# Fitting a minibinder to an HNH endonuclease

This site on an HNH endonuclease poses a problem of mixed chemistry. Greasy methionine and aromatic side chains lie among charged residues and exposed backbone, so a partner must cover nonpolar surface without stranding polar groups.

The target: MTPKKKDRITSIKNSSKKKKLENPDLSGFFRLMLEELSTIRMSMTGKAIHFPTVCNVCHILPKRLYKSVATCRDNIVFLHESEHTVFDMYLDRMEFDKLETEFPFVWKYAVKKVLDMESRGMIKERGRLIIEIIDRYDRRKD

The starting 65-residue binder: SEEEEEEEMEELRRELREVLRELEQSGDASPQAISAIRGLLKRAAEAPPSEAILQRMRWILDVAR

A model of the two together, with the target as the first chain:
Amino acid sequence: MTPKKKDRITSIKNSSKKKKLENPDLSGFFRLMLEELSTIRMSMTGKAIHFPTVCNVCHILPKRLYKSVATCRDNIVFLHESEHTVFDMYLDRMEFDKLETEFPFVWKYAVKKVLDMESRGMIKERGRLIIEIIDRYDRRKD
Amino acid sequence: SEEEEEEEMEELRRELREVLRELEQSGDASPQAISAIRGLLKRAAEAPPSEAILQRMRWILDVAR
Repeated sequence: MTPKKKDRITSIKNSSKKKKLENPDLSGFFRLMLEELSTIRMSMTGKAIHFPTVCNVCHILPKRLYKSVATCRDNIVFLHESEHTVFDMYLDRMEFDKLETEFPFVWKYAVKKVLDMESRGMIKERGRLIIEIIDRYDRRKD
Repeated sequence: SEEEEEEEMEELRRELREVLRELEQSGDASPQAISAIRGLLKRAAEAPPSEAILQRMRWILDVAR
């Protein structure tokens, strides 16, 4: 019996299935976010969103790295699909100056919500993004 | 209650219109900020009050100030 062959096929299938099924709270959370967006039908930048999808539900702190707040409404902004891609790119690269200039309302809201969640002890993860946001924006240390 | 939502909606619309007027008059306001407030005011006039719309109005005001 060759566990390598069976494990590979089972691993690929199980990995994909586990990925979708291991986050049932996340699926329910996205459903609630889509219900809210379906009432508003507008991005945070004022663009119409006629048919909301999960691509419009944007995590400020990425859900994979910040699981403690992955289903927190305060960790969500609603963006058009084209805006979401650029916003995520700037976040991943920590280009805060571009977030400030190209997403001024969205980023100001996002920073305020991240610092609020941090002050409430909601964020358990200490990834580079949260550390850099605190260092740049949290003035209570001064 | 529905009465509390209607009252808050009217107050938030008044505040948003004031912020919008100030931004339009300033001349150096972000086009994104103006668009977000205009879109929200239009949507609020077309839809019945809901907590989702009220929350959007509250945080735009919070960010704009």

The binder met the site with its second and third helices, and each trial made substitutions in the running best. All structures and outcomes here were computed, and none was tested experimentally.

## Q32N/A33V/R43Q/A64E

The Q32N/A33V/R43Q/A64E variant was predicted to associate less readily than the starting design. Binder residues Gln32, Ala33 and Ala64 had all touched the target's Phe105, while Arg43 hydrogen-bonded to the backbone of target Thr39 and Ile40. No reliable pose emerged, leaving the cause unresolved.

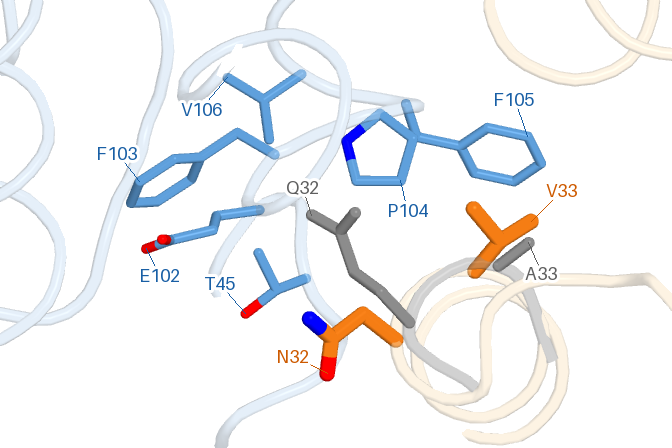
Q32N and A33V overlaid on the earlier pose near target Thr45 and Phe105, with old side chains gray, new ones orange and target residues blue. In every panel, a dashed line is a polar contact in that particular model; only those that persist from model to model count as bonds in the text.

## R56G/R65V

The predicted binding outcome for R56G/R65V was a loss. In helix 3, Arg56 had lain against target Ile40 and Met44 and bonded to nearby backbone, whereas Arg65 had no lasting contact. Glycine removes the side chain and can destabilize helices, a possible explanation, but the variant could not be placed confidently.

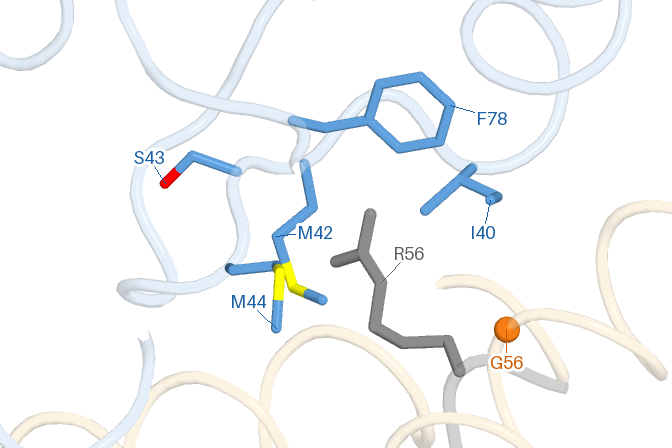
R56G beside target Ile40, Met42, Ser43 and Met44.

## S35V/G39M/R65M

The S35V/G39M/R65M variant was expected to bind about as strongly as the running best. In helix 2, Val35 gave up serine's hydrogen bond to the target's Thr45 backbone, while Met39 gained packing against target Met42 and Gly46. These effects may have cancelled. Met65 stayed clear of the target.

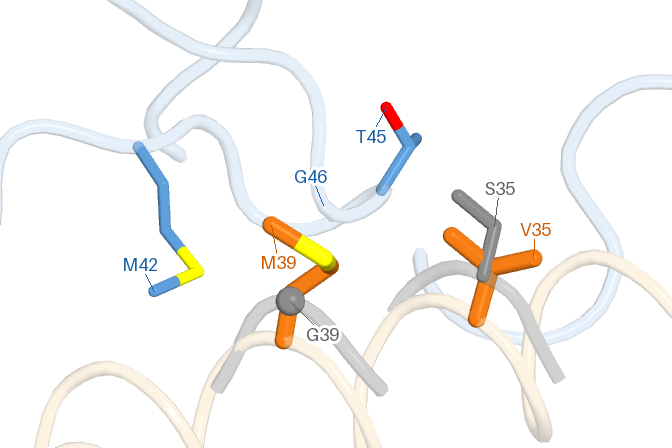
G39M and S35V near target Met42, Thr45 and Gly46.

## A33D/D62N

For A33D/D62N, modelled binding was weaker than that of the running best, with no dependable pose. Asp33 put a charge where alanine had met the target's Phe105 ring, and Asn62 removed the charge that had paired with target Lys112. Either could have contributed.

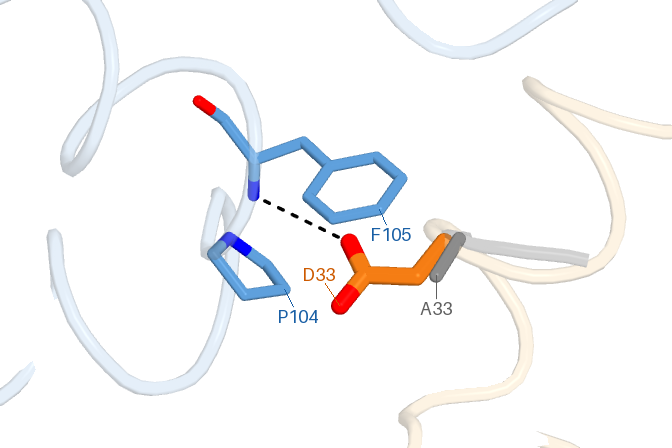
A33D beside target Pro104 and Phe105.

## Q32A/A33D/A36N/A52Q

With Q32A/A33D/A36N/A52Q, the binder's hold was predicted to loosen. Three substitutions altered helix 2 residues that had touched target Phe105, and the fourth enlarged an alanine facing target Glu36 and Ile40. Polar groups may suit these snug positions poorly, though no trustworthy pose was available to show it.

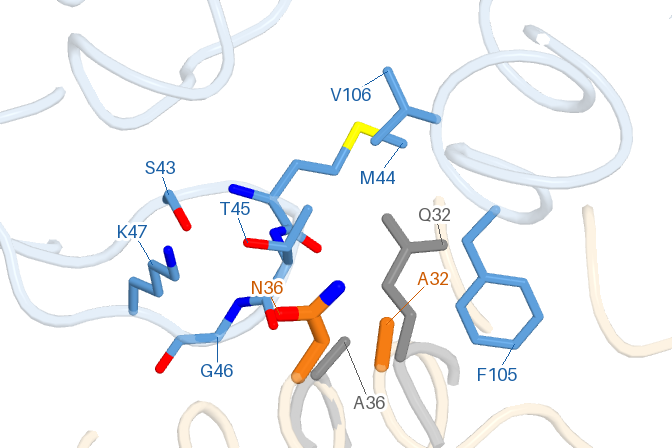
Q32A and A36N overlaid on the earlier pose near target Met44, Thr45 and Phe105.

## I37V/L40F/R43Q/S50Q

The I37V/L40F/R43Q/S50Q variant was predicted to associate less readily than the running best. It shortened a side chain touching target Phe105, enlarged one against target Met42, replaced the backbone-bonding Arg43 and altered a peripheral loop residue. Its placement was too uncertain to separate these effects.

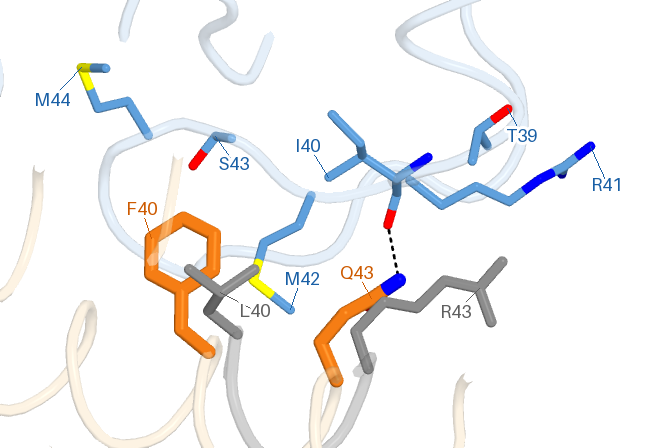
R43Q and L40F beside the target stretch from Thr39 to Met44.

## S35A/R56Q/V63A

The computed binding outcome for S35A/R56Q/V63A was a large gain, making it the running best. Ala35 lost serine's hydrogen bond, Gln56 kept only arginine's contact with target Ile40, and Ala63 still met target Phe105 and Tyr109. Meanwhile, binder Gln32 added backbone hydrogen bonds to target Glu102 and Val106. Smaller side chains may have let the helices settle better, though none can be credited alone.

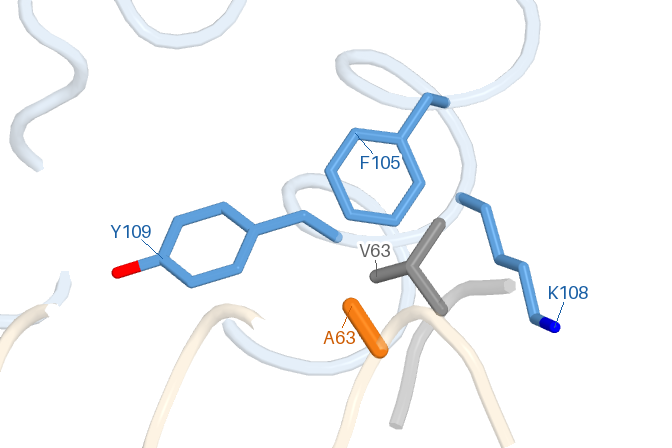
V63A against target Phe105, Lys108 and Tyr109.

## A52R/I60V

The A52R/I60V variant was expected to bind far less strongly, and it lacked a credible pose. In helix 3, Ala52 had sat against target Thr39, and Ile60 against target Met44 and Phe105. Arginine may have crowded the first spot, or valine underfilled the second.

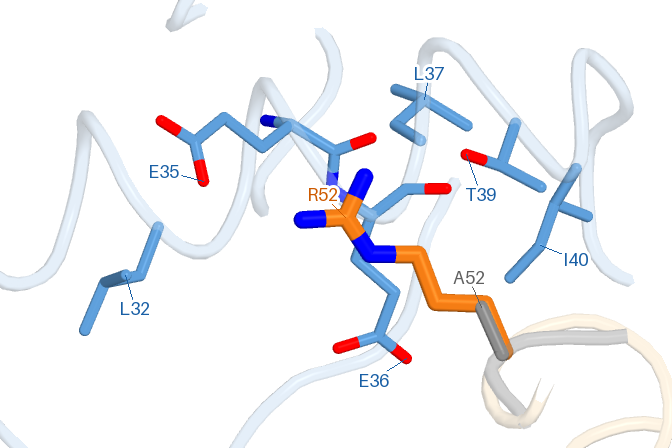
A52R overlaid on the earlier pose near target Glu36, Thr39 and Ile40.

## L40A/W59I

For L40A/W59I, modelled binding was stronger than that of the running best, and both substitutions were kept. Ala40 only grazed target Met42, where leucine had packed. Ile59 traded tryptophan's contacts with target Arg73 and Lys113 for Met44, while retaining Tyr109. A compact aliphatic group plausibly suited that nonpolar patch. Binder Asp62 also gained a salt bridge to target Lys113.

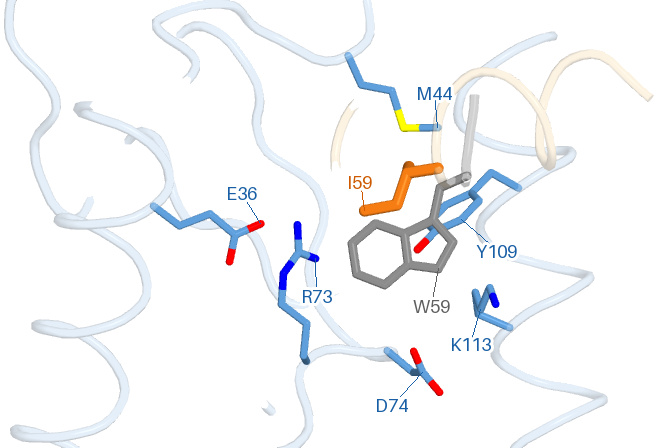
W59I among target Met44, Arg73, Tyr109 and Lys113.

## A33L/A35S/R65L

With A33L/A35S/R65L, the predicted hold loosened. Despite its size, Leu33 made less contact with target Phe105 than alanine had. Ser35 restored the bond to target Thr45, but Leu65 lost a backbone hydrogen bond to target Lys108. Binder Ile53 and Gln56 also left target Ile40, suggesting that the helices had shifted.

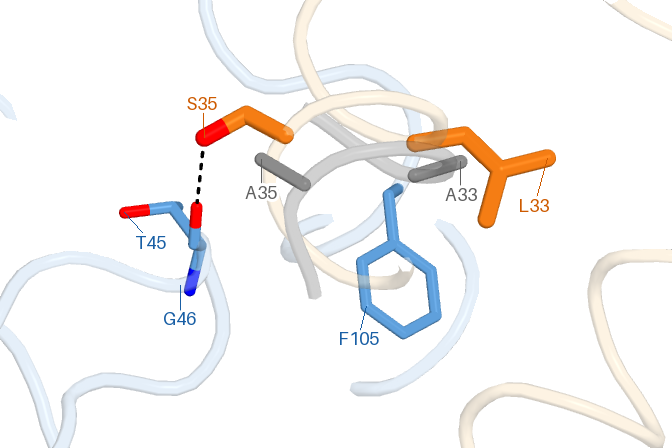
A35S and A33L near target Thr45, Gly46 and Phe105.

## E11R/P31A/Q55R/Q56N

The E11R/P31A/Q55R/Q56N variant was predicted to associate more readily and became the running best. In helix 3, Arg55 formed a salt bridge with target Glu36, which glutamine had only brushed, while Asn56 preserved packing on target Ile40. The new charge pair is a plausible cause, although indirect effects from positions 11 and 31, both away from the target, remain possible.

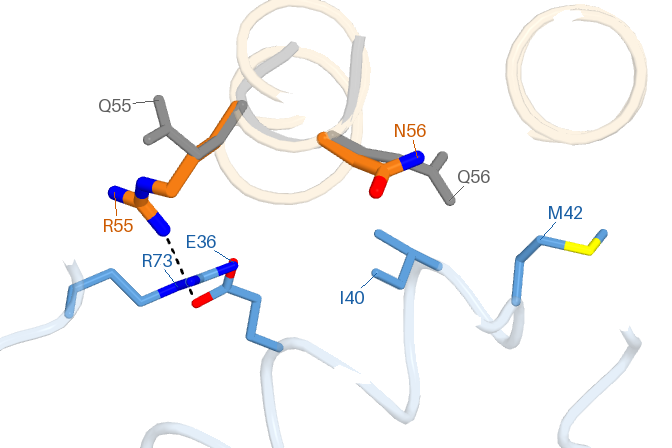
Q56N and Q55R near target Glu36, Ile40 and Arg73.

## Q32E/R43H/D62S

The predicted binding outcome for Q32E/R43H/D62S was a loss. Glu32 kept its packing but lost the bond to the target's Glu102 backbone, consistent with a carboxylate being unable to donate hydrogen bonds. Ser62 gave up salt bridges to target Lys112 and Lys113. His43 retained arginine's backbone bonds and eased the like-charge contact with target Arg41, apparently without compensating.

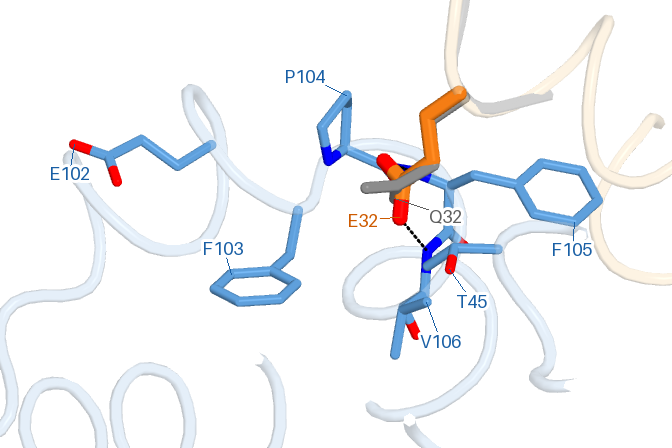
Q32E beside target Thr45 and the stretch from Glu102 to Val106.

## D28E/A36E/I60V/A63T

The D28E/A36E/I60V/A63T variant was expected to bind far less strongly. Glu36 on the binder reached target Met44 and the Thr45 and Gly46 backbone, but binder Gln32 lost its contacts with target Phe103 and Phe105, perhaps displaced by the larger neighbor. Val60 lost touch with target Met44, Thr63 added contacts with target Lys108, and Glu28 stayed off the interface.

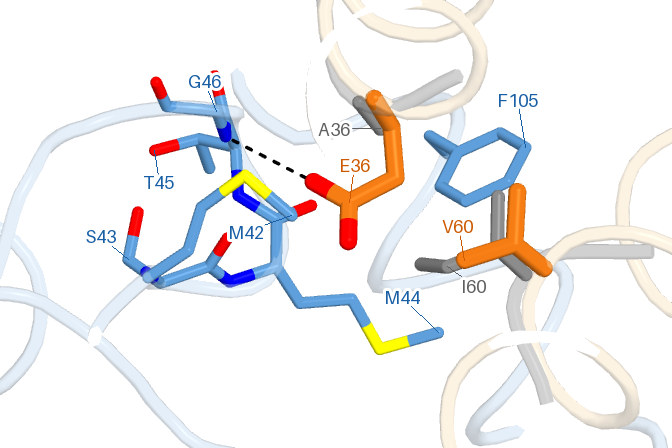
A36E and I60V near target Met44, Thr45, Gly46 and Phe105.

## A33Q/A36R/R55P

For A33Q/A36R/R55P, modelled binding was much weaker than that of the running best. Long polar side chains replaced two alanines against target Phe105, and proline removed the salt bridge to target Glu36. Crowding or a distorted helix 3 could be responsible, but no convincing pose was found.

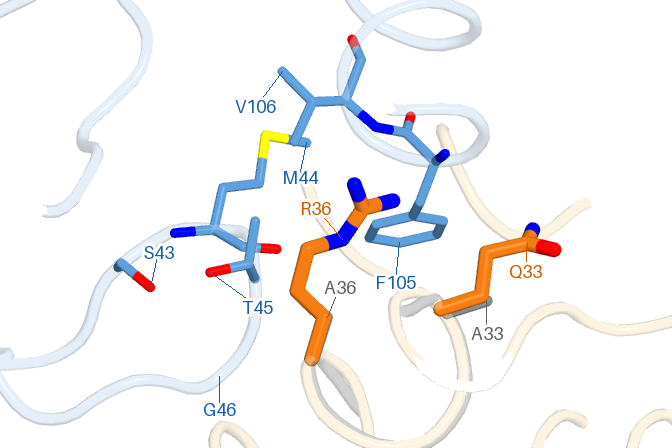
A36R and A33Q overlaid on the earlier pose near target Met44, Thr45 and Phe105.

## I59E/D62N/A64P

With I59E/D62N/A64P, the predicted hold stayed about the same, and the running best remained. Glu59 hydrogen-bonded to target Tyr109 and paired with Lys113, though it approached the target's negative Asp74. Asn62 lost aspartate's salt bridges, and Pro64 met target Lys108, Tyr109 and Lys112 instead of Phe105. New contacts may have balanced the lost ones.

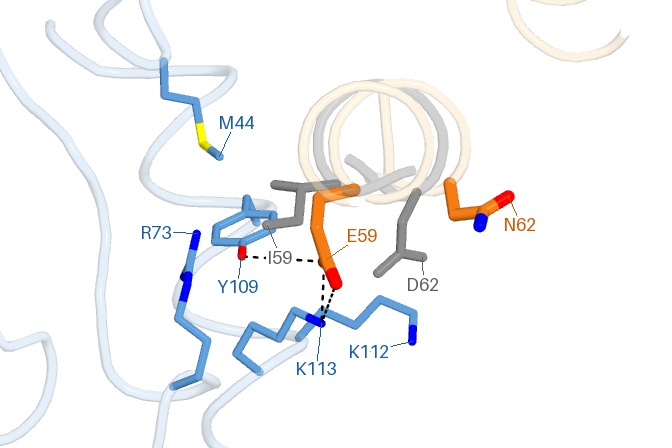
I59E and D62N near target Tyr109, Lys112 and Lys113.

## L23M/A47L/A63T

The L23M/A47L/A63T variant was predicted to associate more readily and became the running best. Thr63 kept alanine's contacts with target Phe105 and Tyr109, added Met44 and Lys108, and made a backbone hydrogen bond to Lys108. Leu47 skimmed target Thr39 and Arg41, while Met23 had no persistent contact. Threonine may have helped, but it also appeared in trial 13's large loss, so its own contribution is uncertain.

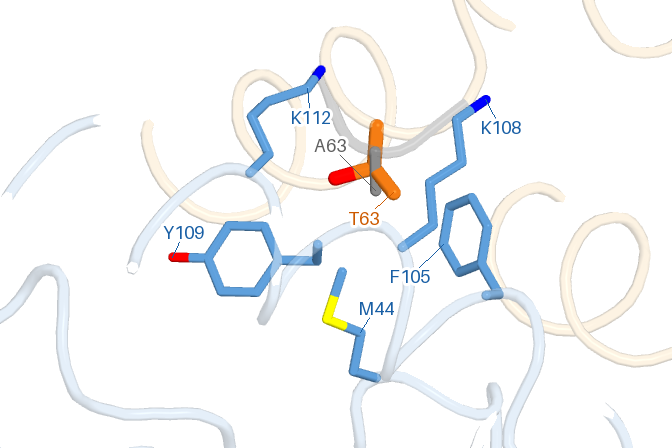
A63T among target Met44, Phe105, Lys108 and Tyr109.

## What this target wants

The overall best combined trials 7, 9, 11 and 16. It had a confidently modelled interface and was predicted to bind far better than the start.

Its sequence: SEEEEEEEMERLRRELREVLREMEQSGDASAQAIAAIRGALKRAAELPPSEAILRNMRIILDTAR

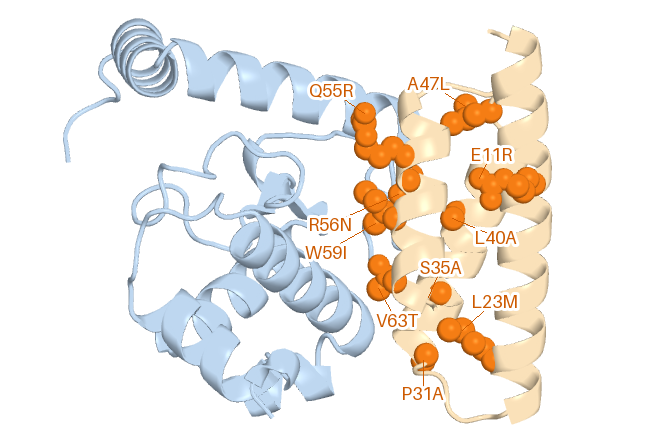
The final complex, with the target pale blue, the binder pale orange and side chains that differ from the start as orange spheres.

The predictions favor a close fit around target Phe105. On binder helix 2, that means glutamine at 32, whose amide bonds to exposed target backbone, and alanines at 33 and 36. On helix 3, Ile60 and Ala64 meet the same ring, while compact Ile59 and Thr63 cover target Met44 and Tyr109.

Around target Ile40, the models favor Arg43 for backbone bonding, Ile53 for packing and a modest amide at 56. Nearby, they favor a small residue at 52 and arginine at 55 to pair with target Glu36. The end of helix 3 seems more adaptable, since a variant altered at 59, 62 and 64 held level.

The changes to avoid are larger or charged residues at 33, 36 and 52, replacement of Gln32 or Arg43, glycine at 56 and valine at 60. Each appeared only in predicted losses, though always alongside other substitutions.